Scientist: The binder covers a mostly helical face of the bacterial RNA-binding protein KhpA, where nonpolar side chains lie beside polar and charged ones. It is a nanobody, and both chains are numbered sequentially, with no antibody scheme.

The target sequence is: MENLESLLNYIIKELVETKDKVNVTYEVLDSNVTFKVSVAKGEMGKIIGKNGLTANAIRGVMQAAGVKDKLNVNVEFLD

The starting binder is: EVQLVESGGGLVKPGGSLRLSCAASGFTISGNFLFWFRQAPGKEREFVSAILGPDIIVYADSVKGRFTISRDNAKNSLYLQMNSLRAEDTAVYYCVTILRRPDENDVYWGQGTLVTVSS

Predicted structure:
């Protein structure tokens, strides 16, 4: 869990300008993990990207990283 | 001008191999997130693989063990070695990068290269 949280934090912080406003939390239910991401006001567009393409890339990476730990990983981006 | 140009796609039989190339210009691939995505007919684009840092490489579960992502910083190019190809690997493959900008990060996509896996 901690390794996945650290990875997601790294990715989000590389994409935004206001790094100290990045907040990543998670909820676990059985083998399902949902990460919840918030960023500085006005910066969520940097995470979602045009047509959601950046967000889909982030989800793909996190899902793939979670397979090693036998986890189903979801990522929610909070406005 | 930022450009990503994919090549190496084609028709191959199941069990075969292909190597895709992505030539980058207008930026240095070192230090940037690099991705391969693909889009099968009638489906949404899906994640294939990424290089996120010097030792951070990620693969989609469906390609792990068969595909290898790599880069050549001297040639400013990204590669995808695809082995043990299956019919479900048929798709247009896209090279993608995310460039950080002061106002908004830019995502650049190549034009795509078609891979067809068929008997």
């Amino acid at each position: 869990m901690e390794n996945l949280e650290s990875l997601l934090n790294y990715i989000i912080k590389e994409l935004v300008e206001t790094k100290d406003k990045v907040n990543v939390t998670y909820e676990v239910l059985d083998s399902n993990v949902t990460f919840k991401v918030s960023v500085a006001k006005g910066e969520m567009g940097k995470i979602i990207g045009k047509n959601g393409l950046t967000a889909n890339a982030i989800r793909g990476v996190m899902q793939a990283a979670g397979v090693k730990d036998k986890l189903n990983v979801n990522v929610e981006f909070l406005d | 001008e930022v450009q990503l140009v994919e090549s190496g796609g084609g028709l191959v039989k199941p069990g075969g191999s292909l190597r895709l190339s992505c030539a980058a210009s207008g930026f240095t691939i070192s230090g940037n997130f690099l991705f391969w995505f693909r889009q099968a007919p009638g489906k949404e684009r899906e994640f294939v693989s990424a290089i996120l840092g010097p030792d951070i490489i990620v693969y989609a579960d469906s390609v792990k063990g068969r595909f290898t992502i790599s880069r050549d910083n001297a040639k400013n190019s990204l590669y995808l070695q695809m082995n043990s190809l299956r019919a479900e690997d048929t798709a247009v493959y896209y090279c993608v990068t995310i460039l950080r900008r002061p106002d908004e990060n830019d995502v650049y996509w190549g034009q795509g290269t078609l891979v067809t896996v068929s008997s």

How do the two meet?

Colleague: Every structure and every effect on binding here is computed, with nothing measured. The binder's CDR1 and CDR2 loops reach target Tyr10, Ile11 and their neighbours. Its framework lies along the helical stretch from target Leu53 to Val67, and CDR3 meets target Glu14, Leu15 and Lys46.

Scientist: What does Arg100Lys+Val107Asn do in the binder's CDR3?

Colleague: This mutant is predicted to bind far more tightly than the start and becomes the best design so far. Binder Lys100 keeps the salt bridge to target Glu14, though not arginine's hydrogen bond to that residue's backbone. Binder Val107 only grazes target Thr54, whereas asparagine hydrogen-bonds to it and rests against target Leu53. An amide plausibly suits the threonine hydroxyl better, but neither replacement can take the credit alone.

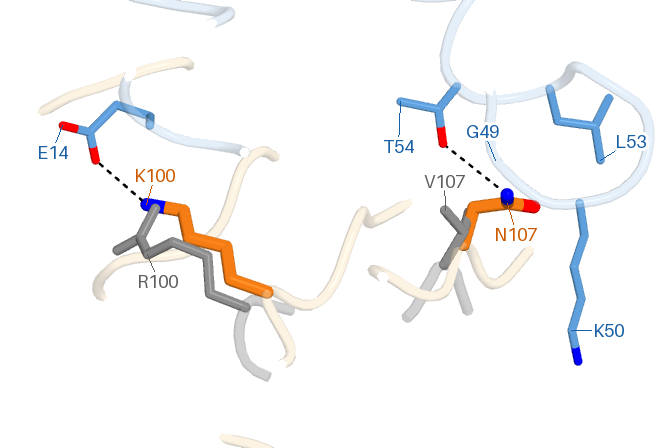
Arg100Lys+Val107Asn with target Glu14, Leu53 and Thr54, showing old side chains in gray, new ones in orange and target residues in blue. Here and below, any dashes link polar atoms that lie close in one sampled model; the discussion ignores those that don't recur across predictions.

Scientist: Building on that, what about Phe35Leu in CDR1?

Colleague: Predicted binding is about the same, so phenylalanine stays. Its ring sits against target Ala57, while leucine only brushes target Ala57 and Val61. That closer fit apparently contributes little.

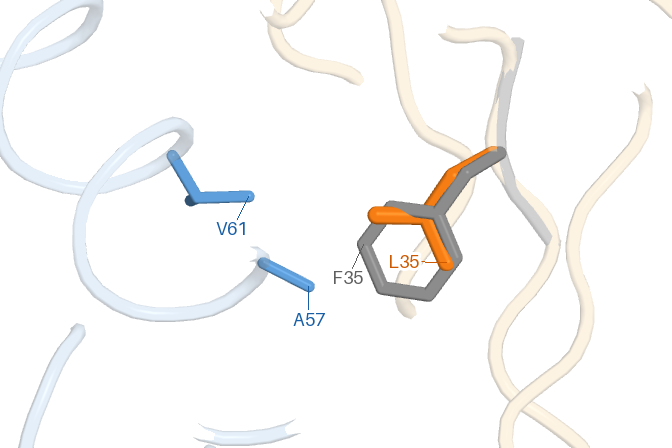
Phe35Leu beside target Ala57 and Val61.

Scientist: And Asp103Asn in CDR3?

Colleague: It is predicted to bind about as tightly as the best design so far and is not kept. Either side chain scarcely reaches target Lys46, which suggests that the aspartate's negative charge gains little from that lysine.

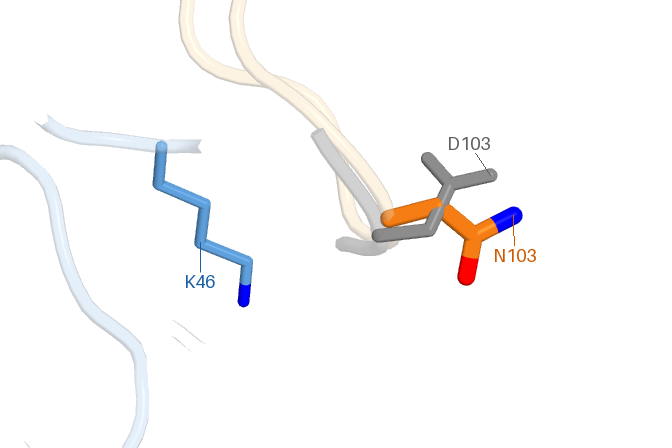
Asp103Asn with target Lys46.

Scientist: How does Phe35Trp+Asn105Glu fare, changing CDR1 and CDR3 together?

Colleague: Computed binding is essentially unchanged, and neither replacement carries forward. The larger tryptophan covers target Val61 as well as Ala57. Binder Glu105 stays against target Lys46 but lacks asparagine's hydrogen bonds to the backbone of target Leu15 and Lys46. Nearby, binder Pro102 loses a backbone hydrogen bond to target Lys46, while binder Asp106 gains one to the backbone of target Lys50. Gains and losses may cancel.

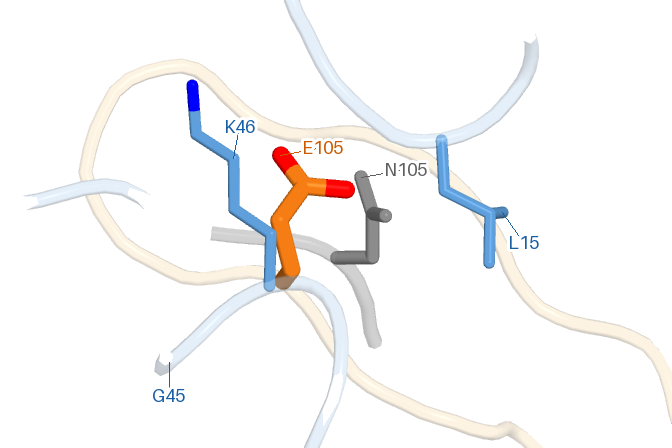
Asn105Glu with target Leu15, Gly45 and Lys46.

Scientist: What happens with Lys100Phe in CDR3?

Colleague: The mutant is predicted to bind far more weakly, so lysine remains. The ring settles against target Leu15, giving up both the contact and the salt bridge with target Glu14. I infer that this spot, beside an acidic residue, suits a positive side chain able to donate hydrogen bonds better than a nonpolar ring.

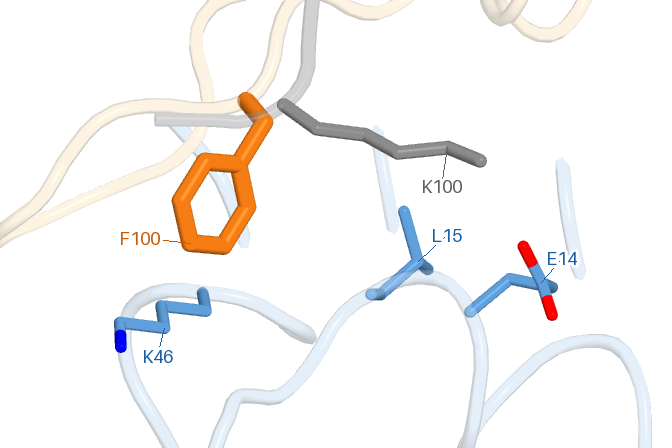
Lys100Phe with target Glu14, Leu15 and Lys46.

Scientist: What about Phe33Val in CDR1?

Colleague: It is expected to bind much more weakly and is set aside. Binder Phe33 spans target Ile11, Glu14 and Leu15, whereas valine holds no lasting contact. Binder Lys100 also loses its salt bridge to target Glu14 and comes near the like charge of target Lys19. Valine is nonpolar too, but seems too short to cover this patch of helix.

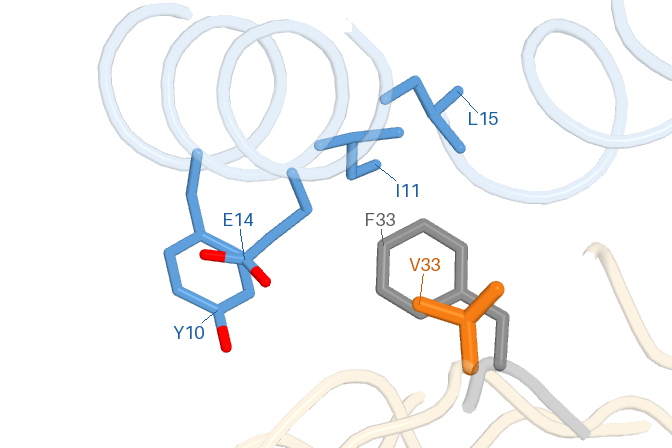
Phe33Val with target Tyr10, Ile11, Glu14 and Leu15.

Scientist: And Gly53Ile+Asp103Ser, in CDR2 and CDR3?

Colleague: The prediction is that it binds more weakly, so both replacements are dropped. Binder Gly53 hardly meets target Tyr10. With isoleucine there, the backbone hydrogen-bonds to that tyrosine, but binder Leu52 loses its own backbone bond to it. Binder Ser103, like the aspartate, only skims target Lys46. A branched residue replacing glycine might strain the loop, though the contacts don't clearly explain the loss.

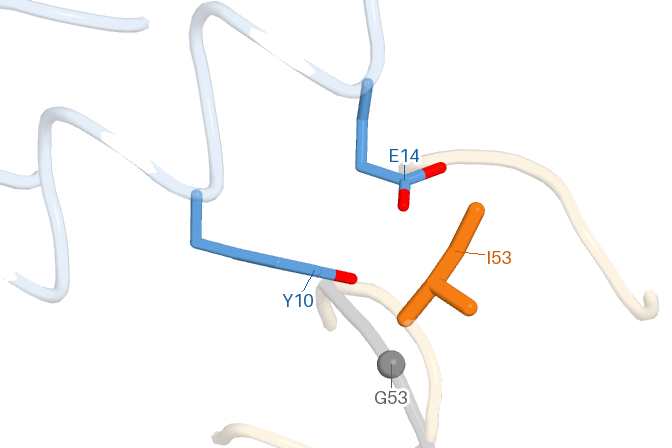
Gly53Ile with target Tyr10 and Glu14.

Scientist: What does Glu104Phe do in CDR3?

Colleague: This mutant is predicted to bind more tightly and is now the best design so far. The glutamate makes only glancing contact with target Gly45 and Lys46, while phenylalanine lies against target Lys50. Despite the nearby lysines, the glutamate forms no salt bridge, so shedding a charge that prefers water may let the loop settle closer.

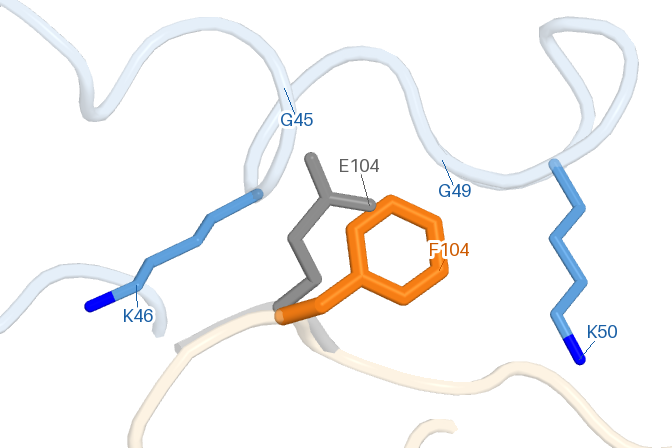
Glu104Phe with target Gly45, Lys46, Gly49 and Lys50.

Scientist: With that in place, what about Asp106Asn in the same loop?

Colleague: It is predicted to bind more tightly, making it the new best design so far. Aspartate's salt bridge with target Lys50 gives way to hydrogen bonds from asparagine to target Thr54 and the backbone of target Lys46. The amide can donate hydrogen bonds where a carboxylate cannot, which may explain the gain. Elsewhere, binder Pro102 reaches target Val16, and binder Lys100 trades its salt bridge with target Glu14 for a hydrogen bond to target Tyr10.

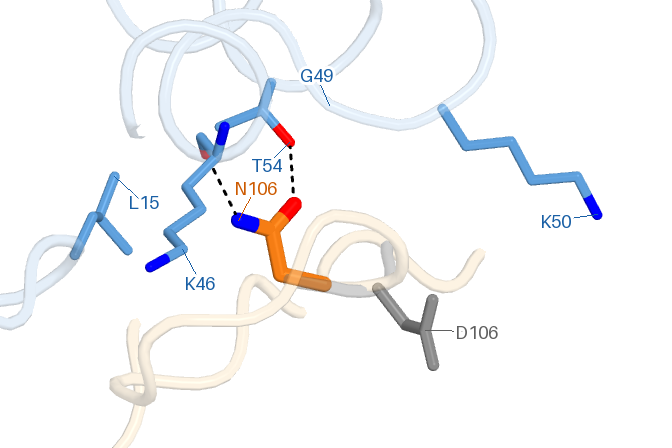
Asp106Asn with target Lys46, Lys50 and Thr54.

Scientist: How does Arg101Phe+Asn106Glu fare, both in CDR3?

Colleague: The pair is modelled to bind more weakly and is not adopted. Binder Arg101 only grazes target Glu14 and Leu15, and phenylalanine finds no stable partner. Nor does binder Glu106, so the hydrogen bonds to target Lys46 and Thr54 disappear. Their loss is a plausible cause, though this mutant cannot separate the two replacements.

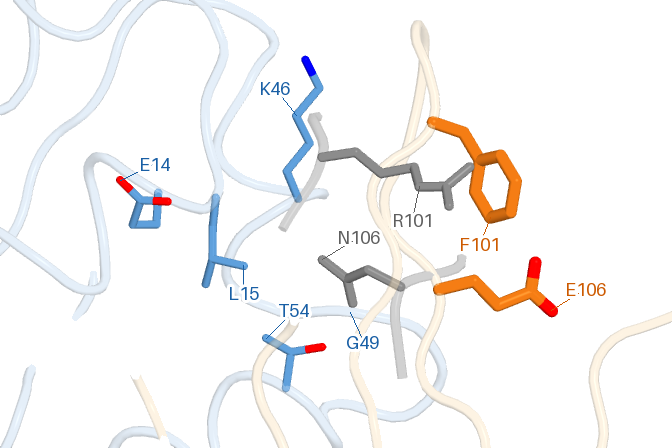
Arg101Phe+Asn106Glu with target Glu14, Leu15, Lys46 and Thr54.

Scientist: And Val58Pro+Ile98Gln, in CDR2 and CDR3?

Colleague: This one is predicted to bind far more weakly and is discarded. In the best design so far, binder Val58 contacts target Ala64, and binder Ile98 contacts target Leu15 and Thr54. The mutant cannot be placed reliably on the target, so its contacts are unknown. Proline could distort the backbone and glutamine could disturb a nonpolar contact, but both ideas are conjecture.

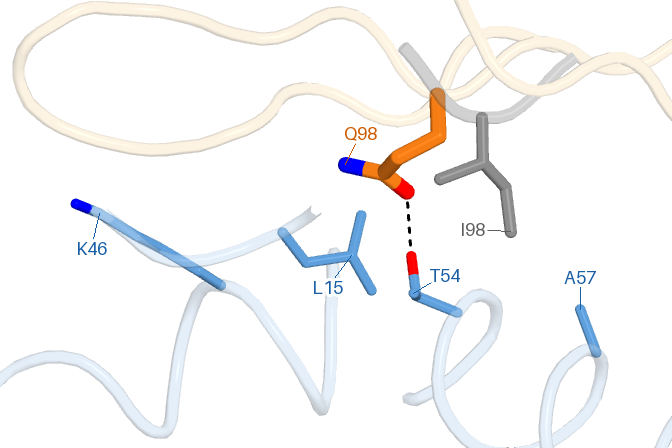
Ile98Gln with target Leu15, Lys46, Thr54 and Ala57.

Scientist: What about Ile56Leu in CDR2?

Colleague: There is no clear change in predicted binding, and isoleucine stays. Both isomers lean on target Tyr10. Leucine also reaches target Leu7, but that extra nonpolar contact seems to add little.

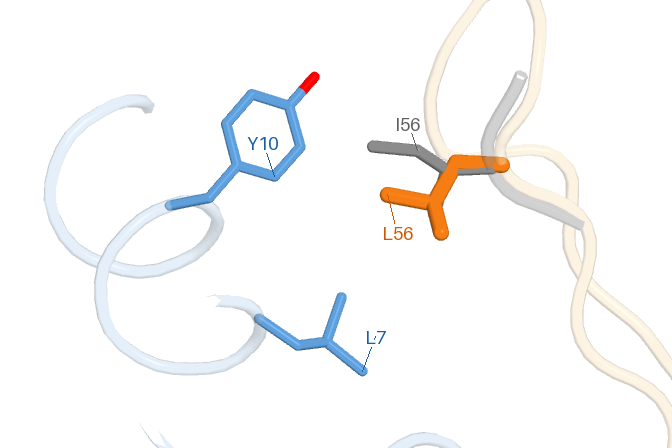
Ile56Leu beside target Leu7 and Tyr10.

Scientist: What happens with Ile98Gln+Pro102Thr in CDR3?

Colleague: The mutant is computed to bind far more weakly, so neither replacement is kept. Binder Gln98 hydrogen-bonds to target Thr54 but loses isoleucine's contact with target Leu15. Binder Pro102 nestles against target Val16, Glu17 and Lys46, whereas threonine merely brushes the lysine. Binder Asn107 also loses a hydrogen bond to the backbone of target Lys50. The new polar bond probably cannot repay the lost fit, though either replacement could be responsible.

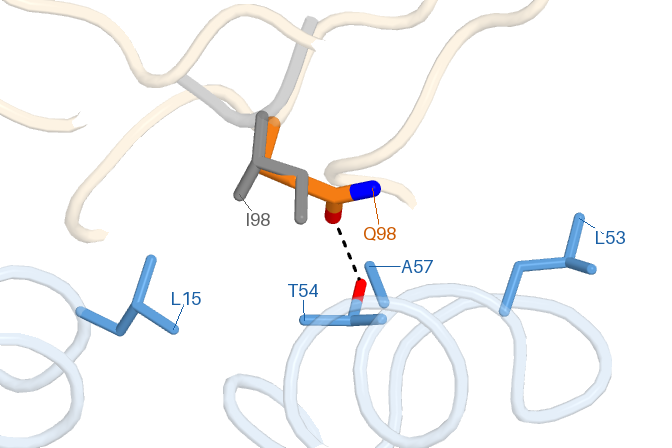
Ile98Gln with target Leu15, Leu53, Thr54 and Ala57.

Scientist: And Phe104Asn, in the same loop?

Colleague: It is predicted to bind about equally well, so phenylalanine remains. Both residues touch target Gly45 and form a backbone-to-backbone hydrogen bond with target Lys50, and asparagine also meets target Gly49. The ring therefore looks dispensable, and the earlier gain here may owe more to removing glutamate.

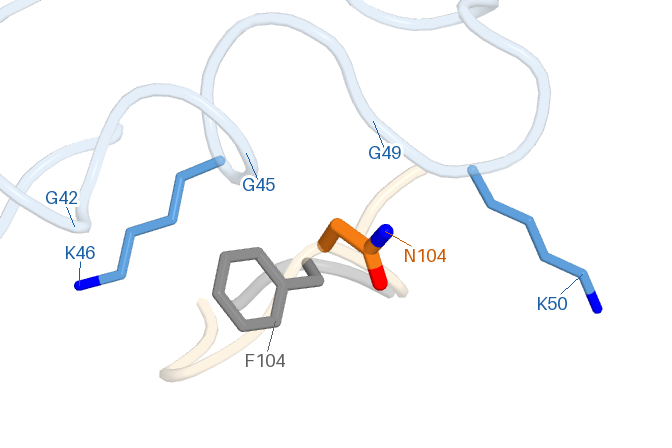
Phe104Asn with target Gly45, Gly49 and Lys50.

Scientist: What does Asn106Ile do in CDR3?

Colleague: The prediction has it binding far more weakly, and asparagine stays. Isoleucine's side chain cannot make the hydrogen bonds to target Thr54 and the Lys46 backbone, and it finds no lasting contact instead. Binder Ile98 also parts from target Thr54. A branched hydrocarbon seems ill suited to this polar site.

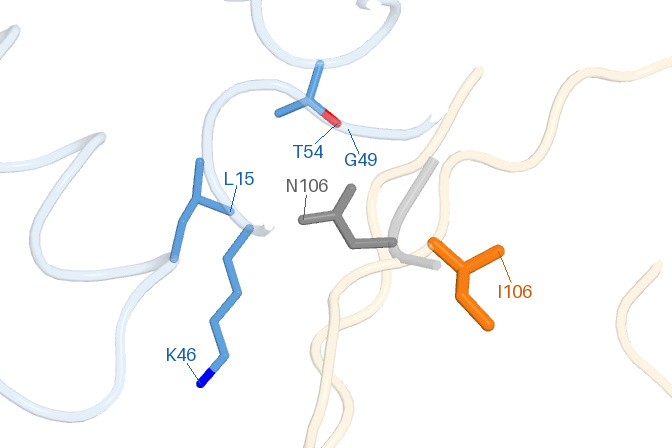
Asn106Ile with target Leu15, Lys46, Gly49 and Thr54.

Scientist: How about Asn106Gln?

Colleague: This mutant is also predicted to bind far more weakly and is not kept. Glutamine carries the same amide, yet it loses the bonds to target Lys46 and Thr54 and has no settled partner. Its extra methylene probably puts the amide out of register, so geometry appears to matter alongside chemistry.

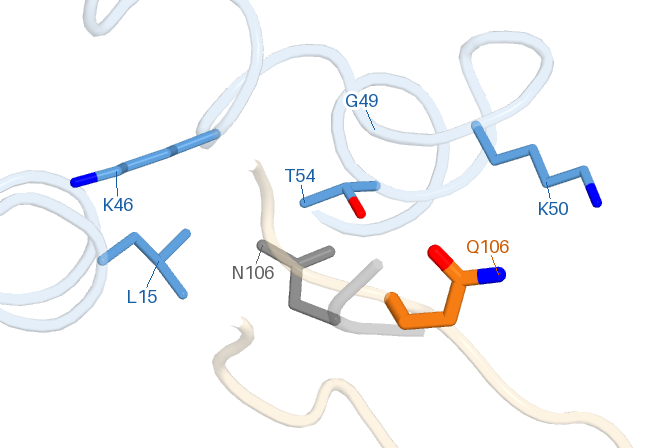
Asn106Gln with target Lys46, Lys50 and Thr54.

Scientist: What about Ile98Leu in CDR3?

Colleague: Expected binding stays about level, and isoleucine is retained. Leucine preserves the contacts with target Leu15 and Thr54 and adds target Ala57, while binder Lys100 loses its hydrogen bond to target Tyr10. Either nonpolar shape seems to fit.

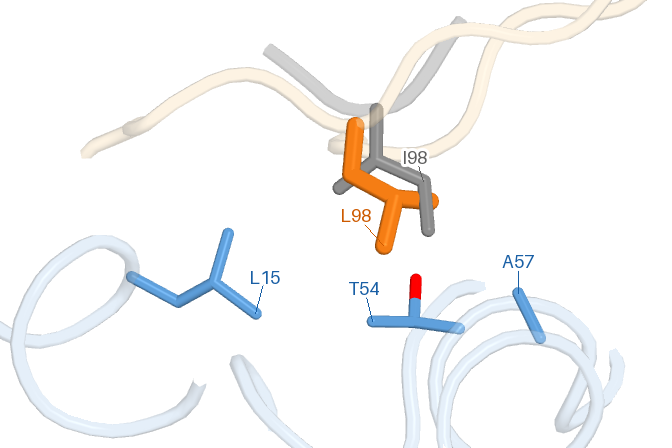
Ile98Leu with target Leu15, Thr54 and Ala57.

Scientist: And Asn106Ser, in that loop too?

Colleague: It is predicted to bind more weakly, so asparagine remains. Serine can form hydrogen bonds, but it keeps no steady hold on the target here. It is probably too short to bridge target Thr54 and the Lys46 backbone as asparagine does.

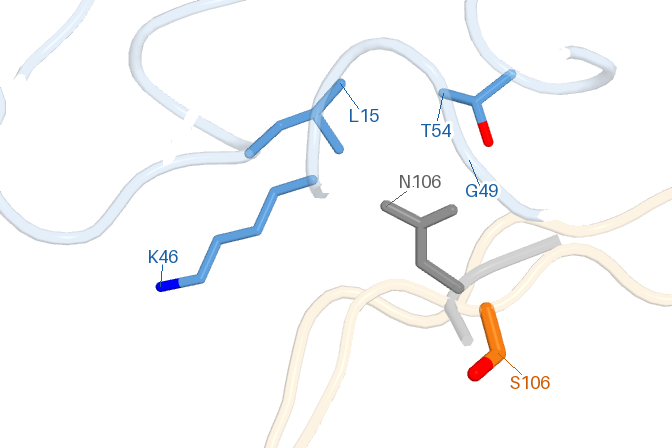
Asn106Ser with target Leu15, Lys46, Gly49 and Thr54.

Scientist: Which design is best overall?

Colleague: The one carrying Arg100Lys+Glu104Phe+Asp106Asn+Val107Asn. It is predicted to bind far more tightly than the start, and its interface is modelled with confidence.

Its sequence is: EVQLVESGGGLVKPGGSLRLSCAASGFTISGNFLFWFRQAPGKEREFVSAILGPDIIVYADSVKGRFTISRDNAKNSLYLQMNSLRAEDTAVYYCVTILKRPDFNNNYWGQGTLVTVSS

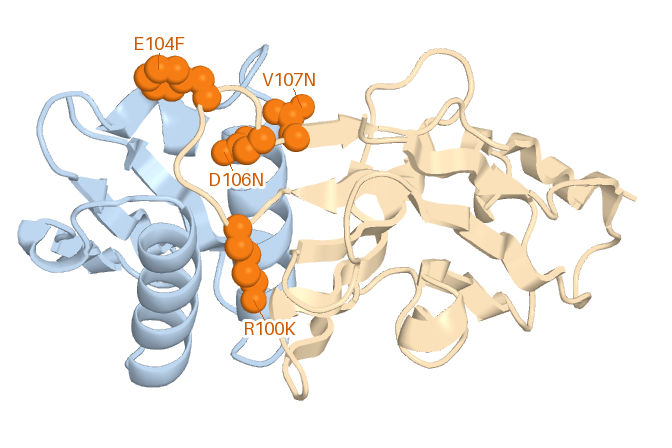
The whole final complex, with the target pale blue, the binder pale orange and side chains that differ from the start as orange spheres.

Scientist: So what does this target want from a binder?

Colleague: The predictions favor nonpolar cover over the helices, combined with well-placed hydrogen bonds from CDR3. That means a large side chain like binder Phe33 over target Ile11 and Leu15, and isoleucine or leucine at binder position 98. They favor asparagine at binder position 106, linking target Thr54 to the Lys46 backbone. Binder Asn107, also bonded to target Thr54, and binder Lys100, beside target Tyr10 and Glu14, are favored as a pair. The framework's Phe37, Phe47 and Trp109 cover more helical surface, though no mutant tests them. Binder positions 35 and 56 tolerate the nonpolar alternatives tried, and position 104 does better with uncharged phenylalanine or asparagine than with glutamate.

The predictions argue against shrinking binder Phe33 to valine, putting a nonpolar ring in place of binder Lys100, or changing the length or chemistry of binder Asn106. Less certainly, since the evidence comes from paired replacements, they also disfavor glutamine at binder position 98, proline at 58, isoleucine at 53 and threonine at 102.